Client: The target is a bacteriocin immunity protein from Bacilli, with this sequence: MHLSIQNQLTLLHDLLDEQITYKKVSIDEYKQIKKLVQSIITNRDVEGELLNILPEIYYYGIKGENAQSYFAHITENEQKIKRWLRMINQVKLHQSG

The starting minibinder is: SPELDEVRRKIRQHKRQLADARRIIRELGGRISPEELAEVKDHVDDLEPTIAFYERKEKRVLAALAQ

Predicted complex (target, then binder):
Amino acid sequence: MHLSIQNQLTLLHDLLDEQITYKKVSIDEYKQIKKLVQSIITNRDVEGELLNILPEIYYYGIKGENAQSYFAHITENEQKIKRWLRMINQVKLHQSG
Amino acid sequence: SPELDEVRRKIRQHKRQLADARRIIRELGGRISPEELAEVKDHVDDLEPTIAFYERKEKRVLAALAQ
């Protein structure tokens, strides 16, 4: 729970990016995404644009845990994941100060 | 490979954090509040799967470089 917000955003980015790059995931990684989103959403330093996408990422994790096919779940959500990655990267660049 | 170097850096960084968290539990666990101790233990619980993820990513990057 004490990873910095910068480390949490980097981990969230890397988890999602790995999924669309290799079309692979484990159920533990979906659980990791859900826990990570819950932690980020409660952080007071999180900006409004990121707050808009975090619930979407959380539900992606929920659906992933219950998916019949992880490959299908990733590919069906690929455009959303790419959008989320772009927004996470924008926030990470602004947090260098 | 810059990607491999970065993944390895992340593994080393998180392993250092894990070692530090475990040291706090071992050396200060009886001296800090139950709430503070629970936070450090939760940090350990987050670090272990994070390290496992980056270790899997390292393997995938190595395999891609060998192709």
């Amino acid at each position: 729970m004490h990873l910095s917000i910068q480390n949490q955003l980097t981990l969230l980015h890397d988890l999602l990016d790995e999924q669309i790059t290799y079309k692979k995931v484990s159920i533990d990684e979906y659980k990791q995404i859900k826990k990570l989103v819950q932690s980020i959403i409660t952080n007071r330093d999180v900006e409004g644009e990121l707050l808009n996408i975090l619930p979407e990422i959380y539900y992606y994790g929920i659906k992933g845990e219950n998916a019949q096919s992880y490959f299908a779940h990733i590919t069906e959500n690929e455009q959303k994941i790419k959008r989320w990655l772009r927004m996470i990267n924008q926030v990470k660049l602004h947090q260098s100060g | 490979s810059p990607e491999l170097d970065e993944v390895r850096r992340k593994i080393r960084q998180h392993k250092r954090q894990l070692a530090d968290a475990r040291r706090i539990i071992r050396e200060l666990g009886g001296r800090i509040s139950p709430e503070e101790l629970a936070e450090v233990k939760d940090h350990v619980d987050d670090l272990e799967p994070t390290i496992a993820f980056y270790e899997r990513k390292e393997k995938r990057v190595l395999a891609a470089l060998a192709q």

Consultant: The structures and binding effects here all come from model predictions, so experiments might show something different.

Client: Round one is F53Y. What happens?

Consultant: It is predicted to diminish binding greatly. Phe53, on the binder's second helix, rests against the target's Leu11, Asp14, Leu15 and Glu18. Tyrosine adds only a hydroxyl, yet the variant cannot be placed reliably on the target. Possibly this partly greasy site has no comfortable place for a polar tip on the ring. We keep the starting design.

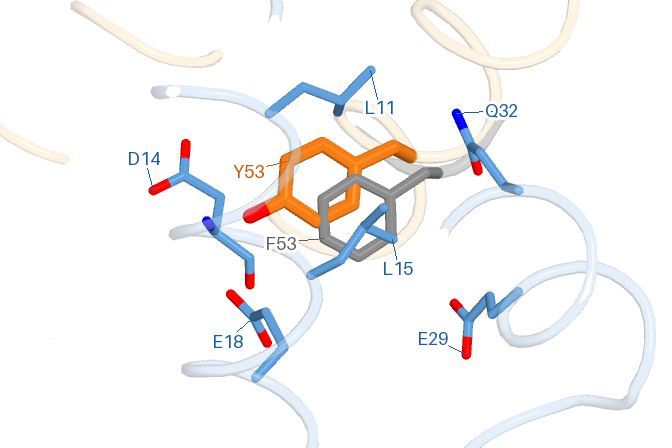
F53Y near the target's Leu11, Asp14, Leu15 and Glu18, with the old side chain gray, the new one orange and target residues blue. Here and below, any dashes link polar atoms that lie close in one sampled model; the discussion ignores those that don't recur across predictions.

Client: What about Y54W, next door?

Consultant: Predicted affinity is far lower. The binder's Tyr54 lies against the target's Leu11 and Asp14 and hydrogen bonds to Asp14. Tryptophan is bulkier and holds its hydrogen bond donor in a different place, so it may not manage both jobs. No dependable binding arrangement emerges to check that, and tyrosine stays.

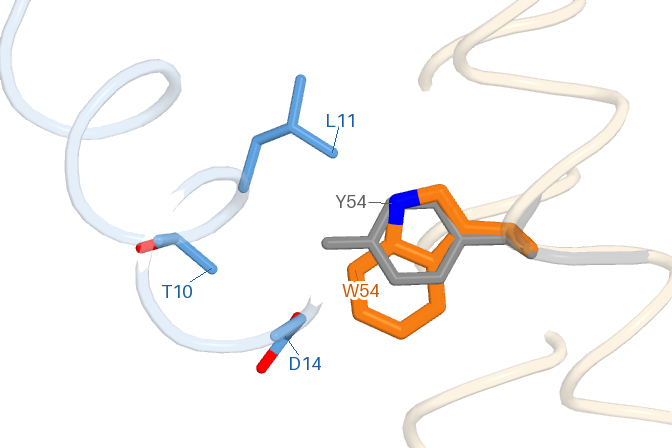
Y54W laid onto the earlier design's pose, with the target's Thr10, Leu11 and Asp14.

Client: And D42H?

Consultant: That is computed to be unfavorable. Asp42, on the binder's second helix, forms a salt bridge with the target's Lys35. Histidine lacks the negative charge, which could account for the setback, although the variant's position on the target is uncertain. The mutation is dropped.

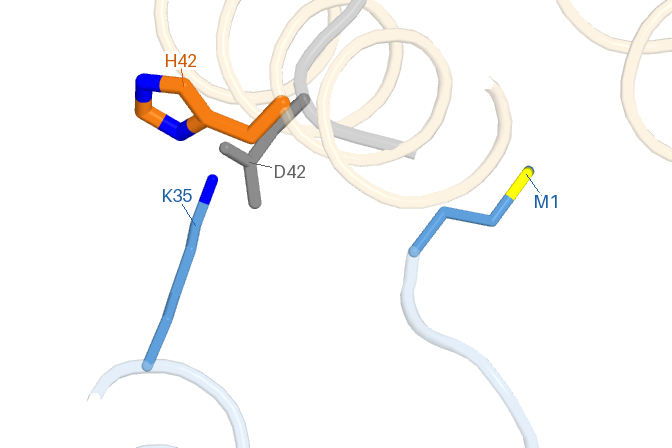
D42H with the target's Met1 and Lys35.

Client: Back at binder position 54, how does Y54N do?

Consultant: The predicted effect is strongly negative, and the model settles on no clear complex. Asparagine can donate a hydrogen bond, but it is much shorter than tyrosine and has no ring to cover the target's Leu11. I infer that a polar group alone is not enough here. The starting design remains the current lead.

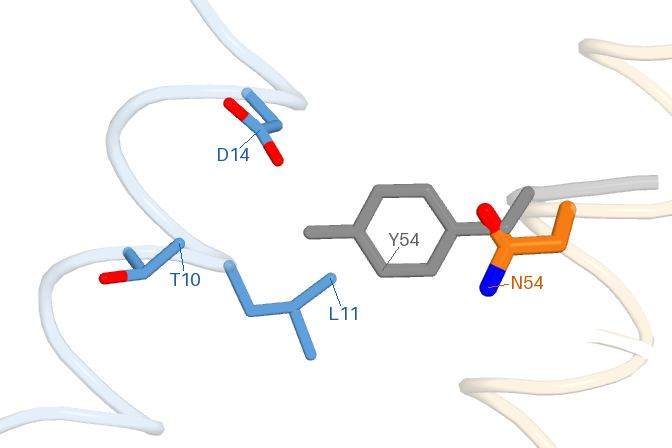
Y54N with the target's Thr10, Leu11 and Asp14.

Client: What does H43F do?

Consultant: Predicted affinity increases greatly. His43, on the binder's second helix, sits against His2 and Leu3 in the target's N-terminal loop. Phenylalanine keeps those contacts and reaches the target's Met1 as well. Methionine and leucine are hydrophobic, so a nonpolar ring probably suits them better than histidine's polar one. This variant becomes the current lead.

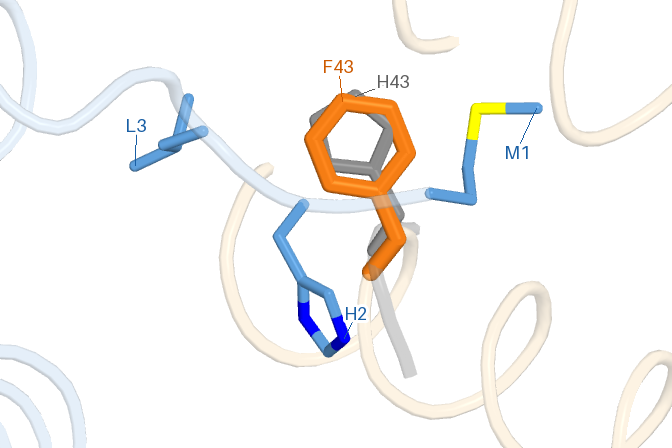
H43F with the target's Met1, His2 and Leu3.

Client: On that background, what about H14F?

Consultant: It is predicted to boost binding. His14, on the binder's first helix, only grazes the target's Leu3, whereas phenylalanine settles against both Leu3 and Asn7. Leu3 now has a ring from each of these binder helices beside it, which likely buries more hydrophobic surface. The current lead now carries H14F/H43F.

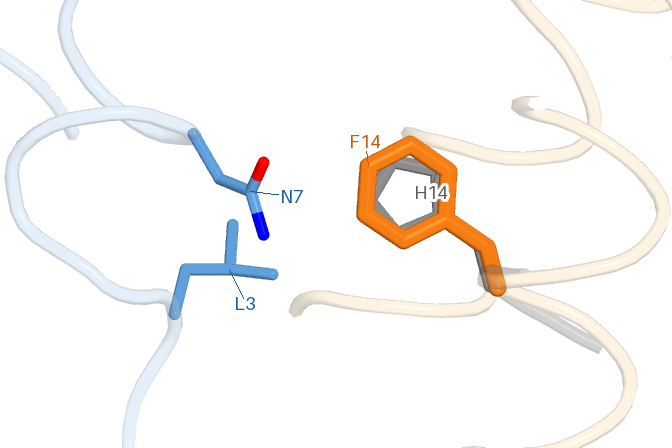
H14F with the target's Leu3 and Asn7.

Client: How does F43M compare with that?

Consultant: Predicted affinity is lower. Of the target's Met1, His2 and Leu3, methionine stays in contact with only His2. The binder's Phe14 also loses Leu3, and its Ile24 and Val40 lose Met1. New contacts from the binder's Glu39 to His2 and Asp46 to Met1 apparently don't compensate, and its Glu3 comes near the target's like-charged Glu18.

Methionine is hydrophobic but flexible, so a broad, rigid ring may be what holds this loop against the binder. Phe43 stays.

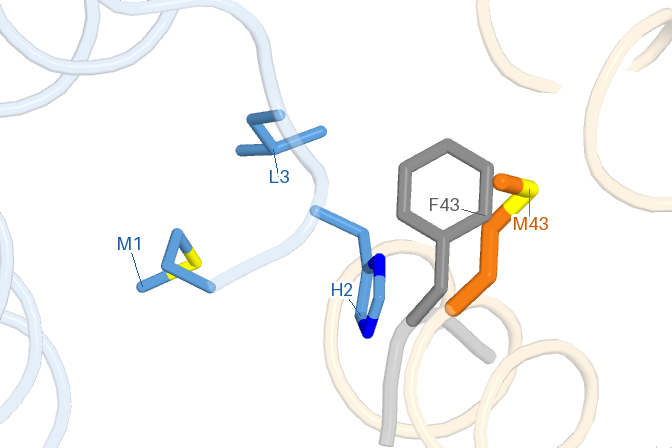
F43M with the target's Met1, His2 and Leu3.

Client: What is the result for F53K?

Consultant: Predicted affinity decreases. Lysine forms salt bridges with the target's Asp14 and Glu18, but the ring's packing against Leu11 and Leu15 is gone and the binder sits differently on the target. Pairing with the nearby acids seems a poor trade for covering the leucines, though the shift makes the two hard to compare directly. The current lead is unchanged.

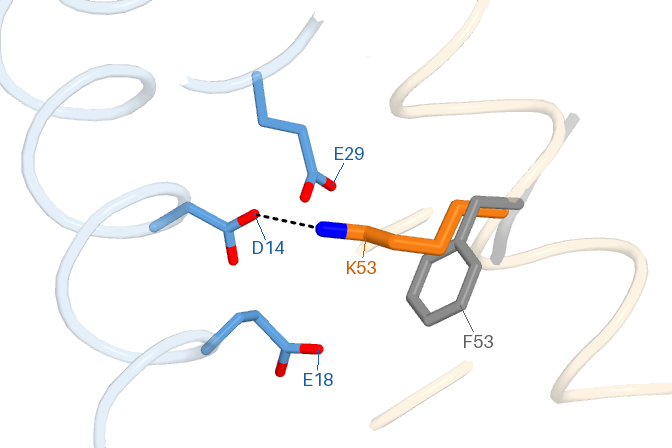
F53K with the old binder laid onto the new pose, showing the target's Asp14, Glu18 and Glu29.

Client: And F53W?

Consultant: This is computed to be highly unfavorable, with no trustworthy placement of the binder. Tryptophan is aromatic, but its double ring may be too large for the space phenylalanine fills by the target's Leu11 and Leu15. We leave it behind.

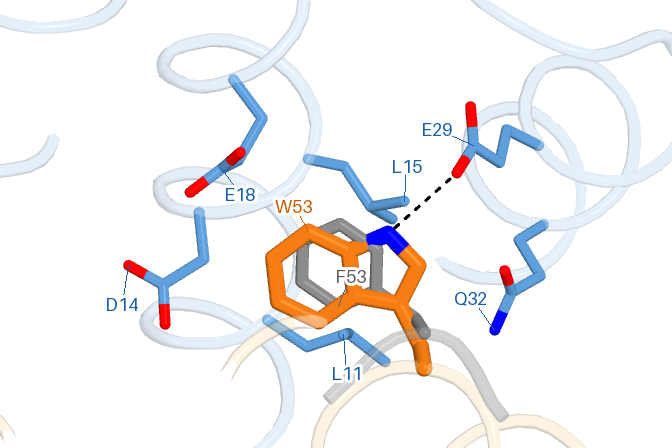
F53W with the target's Leu11, Asp14, Leu15 and Glu18.

Client: What about F53L?

Consultant: Predicted affinity falls sharply, and how the two proteins would meet is left unresolved. Leucine is nonpolar, but it is shorter and branched, and may not span the surface from the target's Leu11 to Glu18. Taken with the other substitutions, this suggests that the site needs a particular shape as well as hydrophobicity. Phe53 is retained.

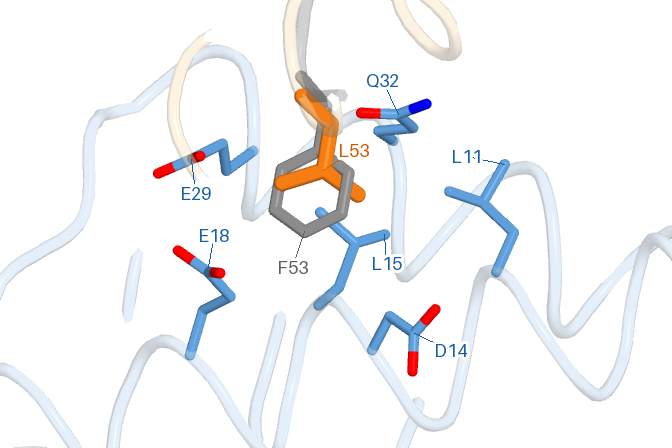
F53L with the target's Leu11, Asp14, Leu15 and Glu18.

Client: How does F43P fare?

Consultant: Its predicted effect is negative, by a wide margin. Proline touches the target's His2 but gives up Met1 and Leu3, and the binder's Ile24 and Val40 lose Met1 too. The binder's Asp46 picks up Met1 and a hydrogen bond to the backbone of His2, evidently not enough. Proline also lacks the backbone NH that a helix relies on, so it may strain the second helix on top of removing the ring. It is not carried forward.

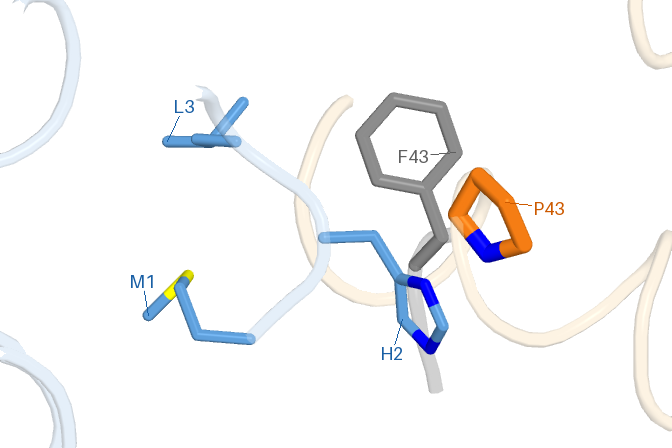
F43P with the target's Met1, His2 and Leu3.

Client: What happens with D45S?

Consultant: Predicted affinity is essentially unchanged. Asp45, on the binder's second helix, only brushes the target's Lys35, and serine does the same. The salt bridge from the binder's Asp42 to Lys35, missing from the current lead's model, reappears without any clear benefit. The charge at 45 looks dispensable, but the current lead stays as it is.

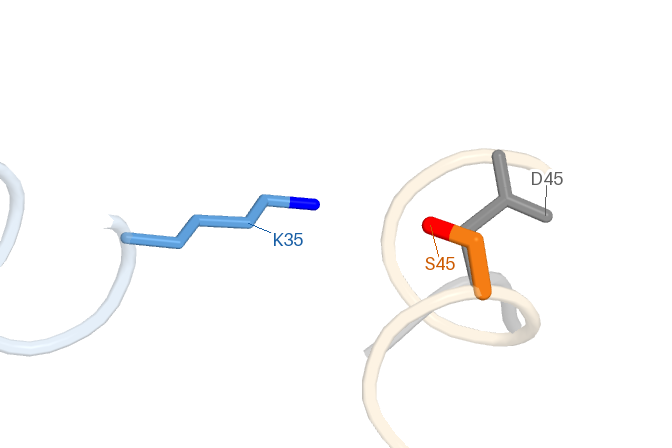
D45S with the target's Lys35.

Client: And Q17M?

Consultant: It is computed to be about neutral. Gln17, on the binder's first helix, has no consistent contact with the target, and methionine just skims the target's Leu3 and Asn7. The binder's Asp42 and Asp46 also gain contacts with the target's Lys35. A hydrophobic side chain that hardly reaches the surface probably buries too little to matter, and we keep Gln17.

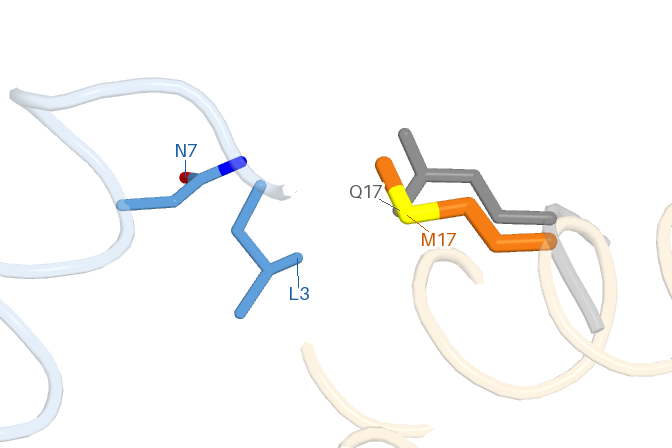
Q17M with the target's Leu3 and Asn7.

Client: What does R60N do?

Consultant: It leaves predicted binding about where it was. Arg60, toward the end of the binder's second helix, forms a salt bridge with the target's Glu18 and leans on Tyr22. Asparagine keeps the Tyr22 contact and replaces the salt bridge with a hydrogen bond, so a neutral polar partner seems sufficient here. With nothing gained, Arg60 stays.

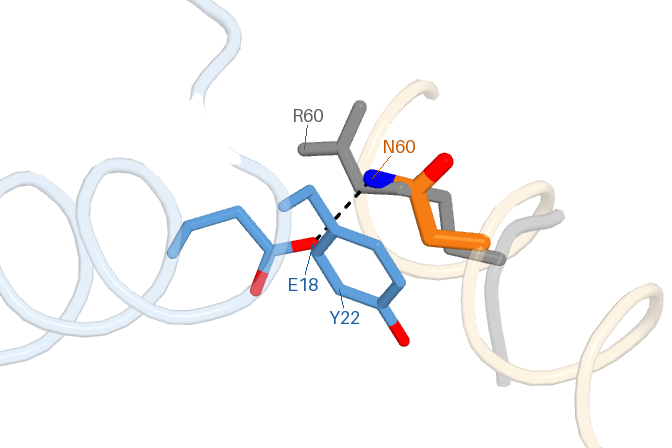
R60N with the target's Glu18 and Tyr22.

Client: What about K10L?

Consultant: The predicted effect is positive. Lys10, on the binder's first helix, forms a salt bridge with the target's Asp14. Leucine gives that up and makes only glancing contact with the target's Asn7 and Thr10. Elsewhere, the binder's Thr50 gains a hydrogen bond to the target's Gln32, while Asp42 bridges to the target's Lys35 and Asp46 rests against it.

Leucine's own contacts don't explain the gain, and the Lys35 contacts also appeared with Q17M to no effect. The binder may simply seat a little better. K10L joins the current lead.

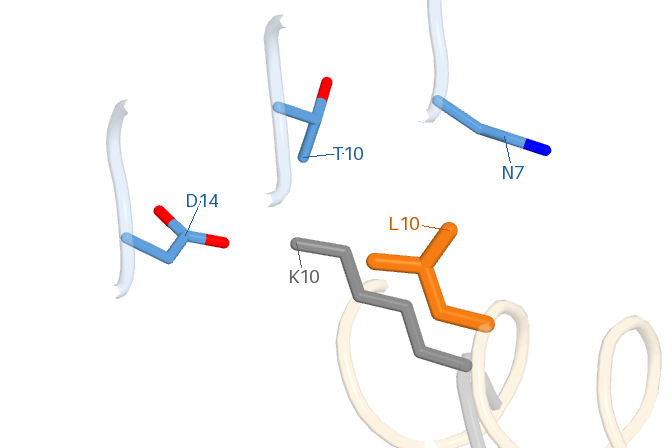
K10L with the target's Asn7, Thr10 and Asp14.

Client: How does Y54H turn out?

Consultant: It is predicted to diminish binding severely, and no convincing complex forms in the model. Histidine offers a ring and can hydrogen bond, but it is smaller and more polar than tyrosine. As with tryptophan and asparagine, its geometry may not let it cover the target's Leu11 while reaching Asp14. Tyr54 remains.

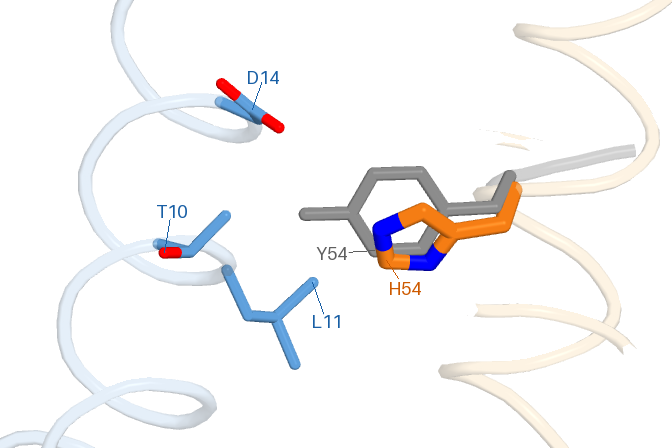
Y54H with the target's Thr10, Leu11 and Asp14.

Client: What if F53Y is made again, on the current lead?

Consultant: Predicted affinity is much lower here too, but this time there is a structure to read. Tyrosine keeps the packing against the target's Leu11, Asp14, Leu15 and Glu18, and adds hydrogen bonds to Glu18 and the backbone of Asp14. The binder's Lys57 also gains a salt bridge with Asp14.

However, the binder loses the Asp42 salt bridge and Asp46 packing with the target's Lys35, along with the hydrogen bond from Thr50 to the target's Gln32. Accommodating the hydroxyl may nudge the helix away from those partners, and burying it may cost more than its bonds repay. We keep Phe53.

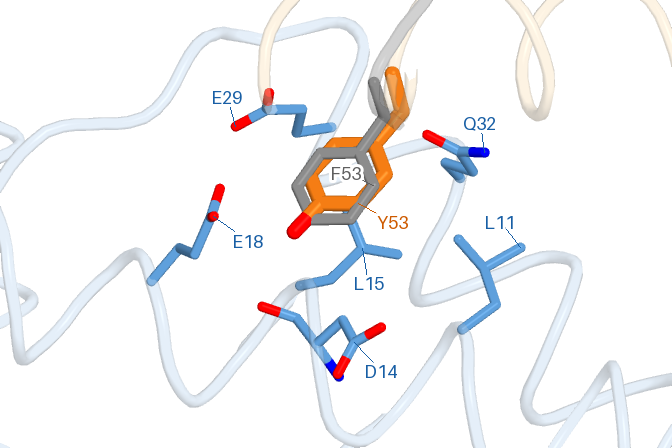
F53Y with the target's Leu11, Asp14, Leu15, Glu18 and Gln32.

Client: Which design comes out best overall?

Consultant: The one carrying K10L/H14F/H43F, whose interface is modelled with confidence and whose predicted affinity is far higher than the starting design's. Its sequence is: SPELDEVRRLIRQFKRQLADARRIIRELGGRISPEELAEVKDFVDDLEPTIAFYERKEKRVLAALAQ

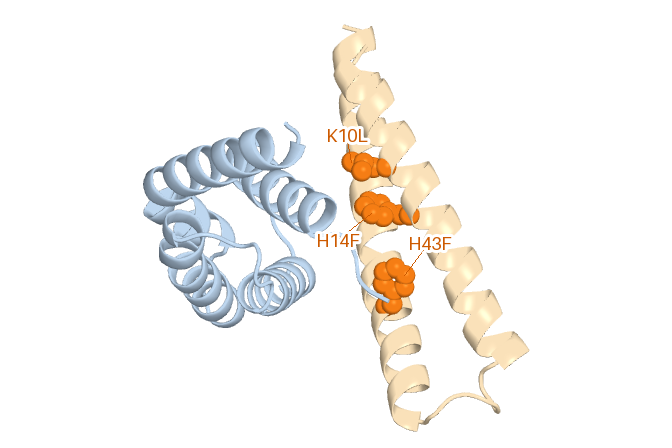
The whole final complex, with the target pale blue, the binder pale orange and the side chains that differ from the start as orange spheres.

Client: So what does this target want from a binder?

Consultant: The predictions favor aromatic packing in two places. Over the target's Leu11, Asp14, Leu15 and Glu18, they favor phenylalanine at binder position 53, with tyrosine at 54 covering Leu11 and hydrogen bonding to Asp14. At the target's N-terminus, they favor phenylalanine at 43 against Met1, His2 and Leu3, and at 14 against Leu3 and Asn7. The binder's Ile24 and Val40 add nonpolar contact with Met1.

Around those patches, the modelled interface is largely polar. The binder's Asp42 and Asp46 pair with the target's Lys35, Thr50 with Gln32, Arg56 with Glu29, and Lys57 and Arg60 with Glu18. Of these, only positions 42 and 60 were varied: aspartate is preferred over histidine at 42, while asparagine serves as well as arginine at 60. Positions 17 and 45 tolerate the changes tried, and leucine is favored over lysine at 10 despite the lost salt bridge.

The predictions argue against changing the size or polarity of the rings at 53 and 54, against methionine or proline at 43, and against giving up well-fitted hydrophobic packing for extra salt bridges or hydrogen bonds.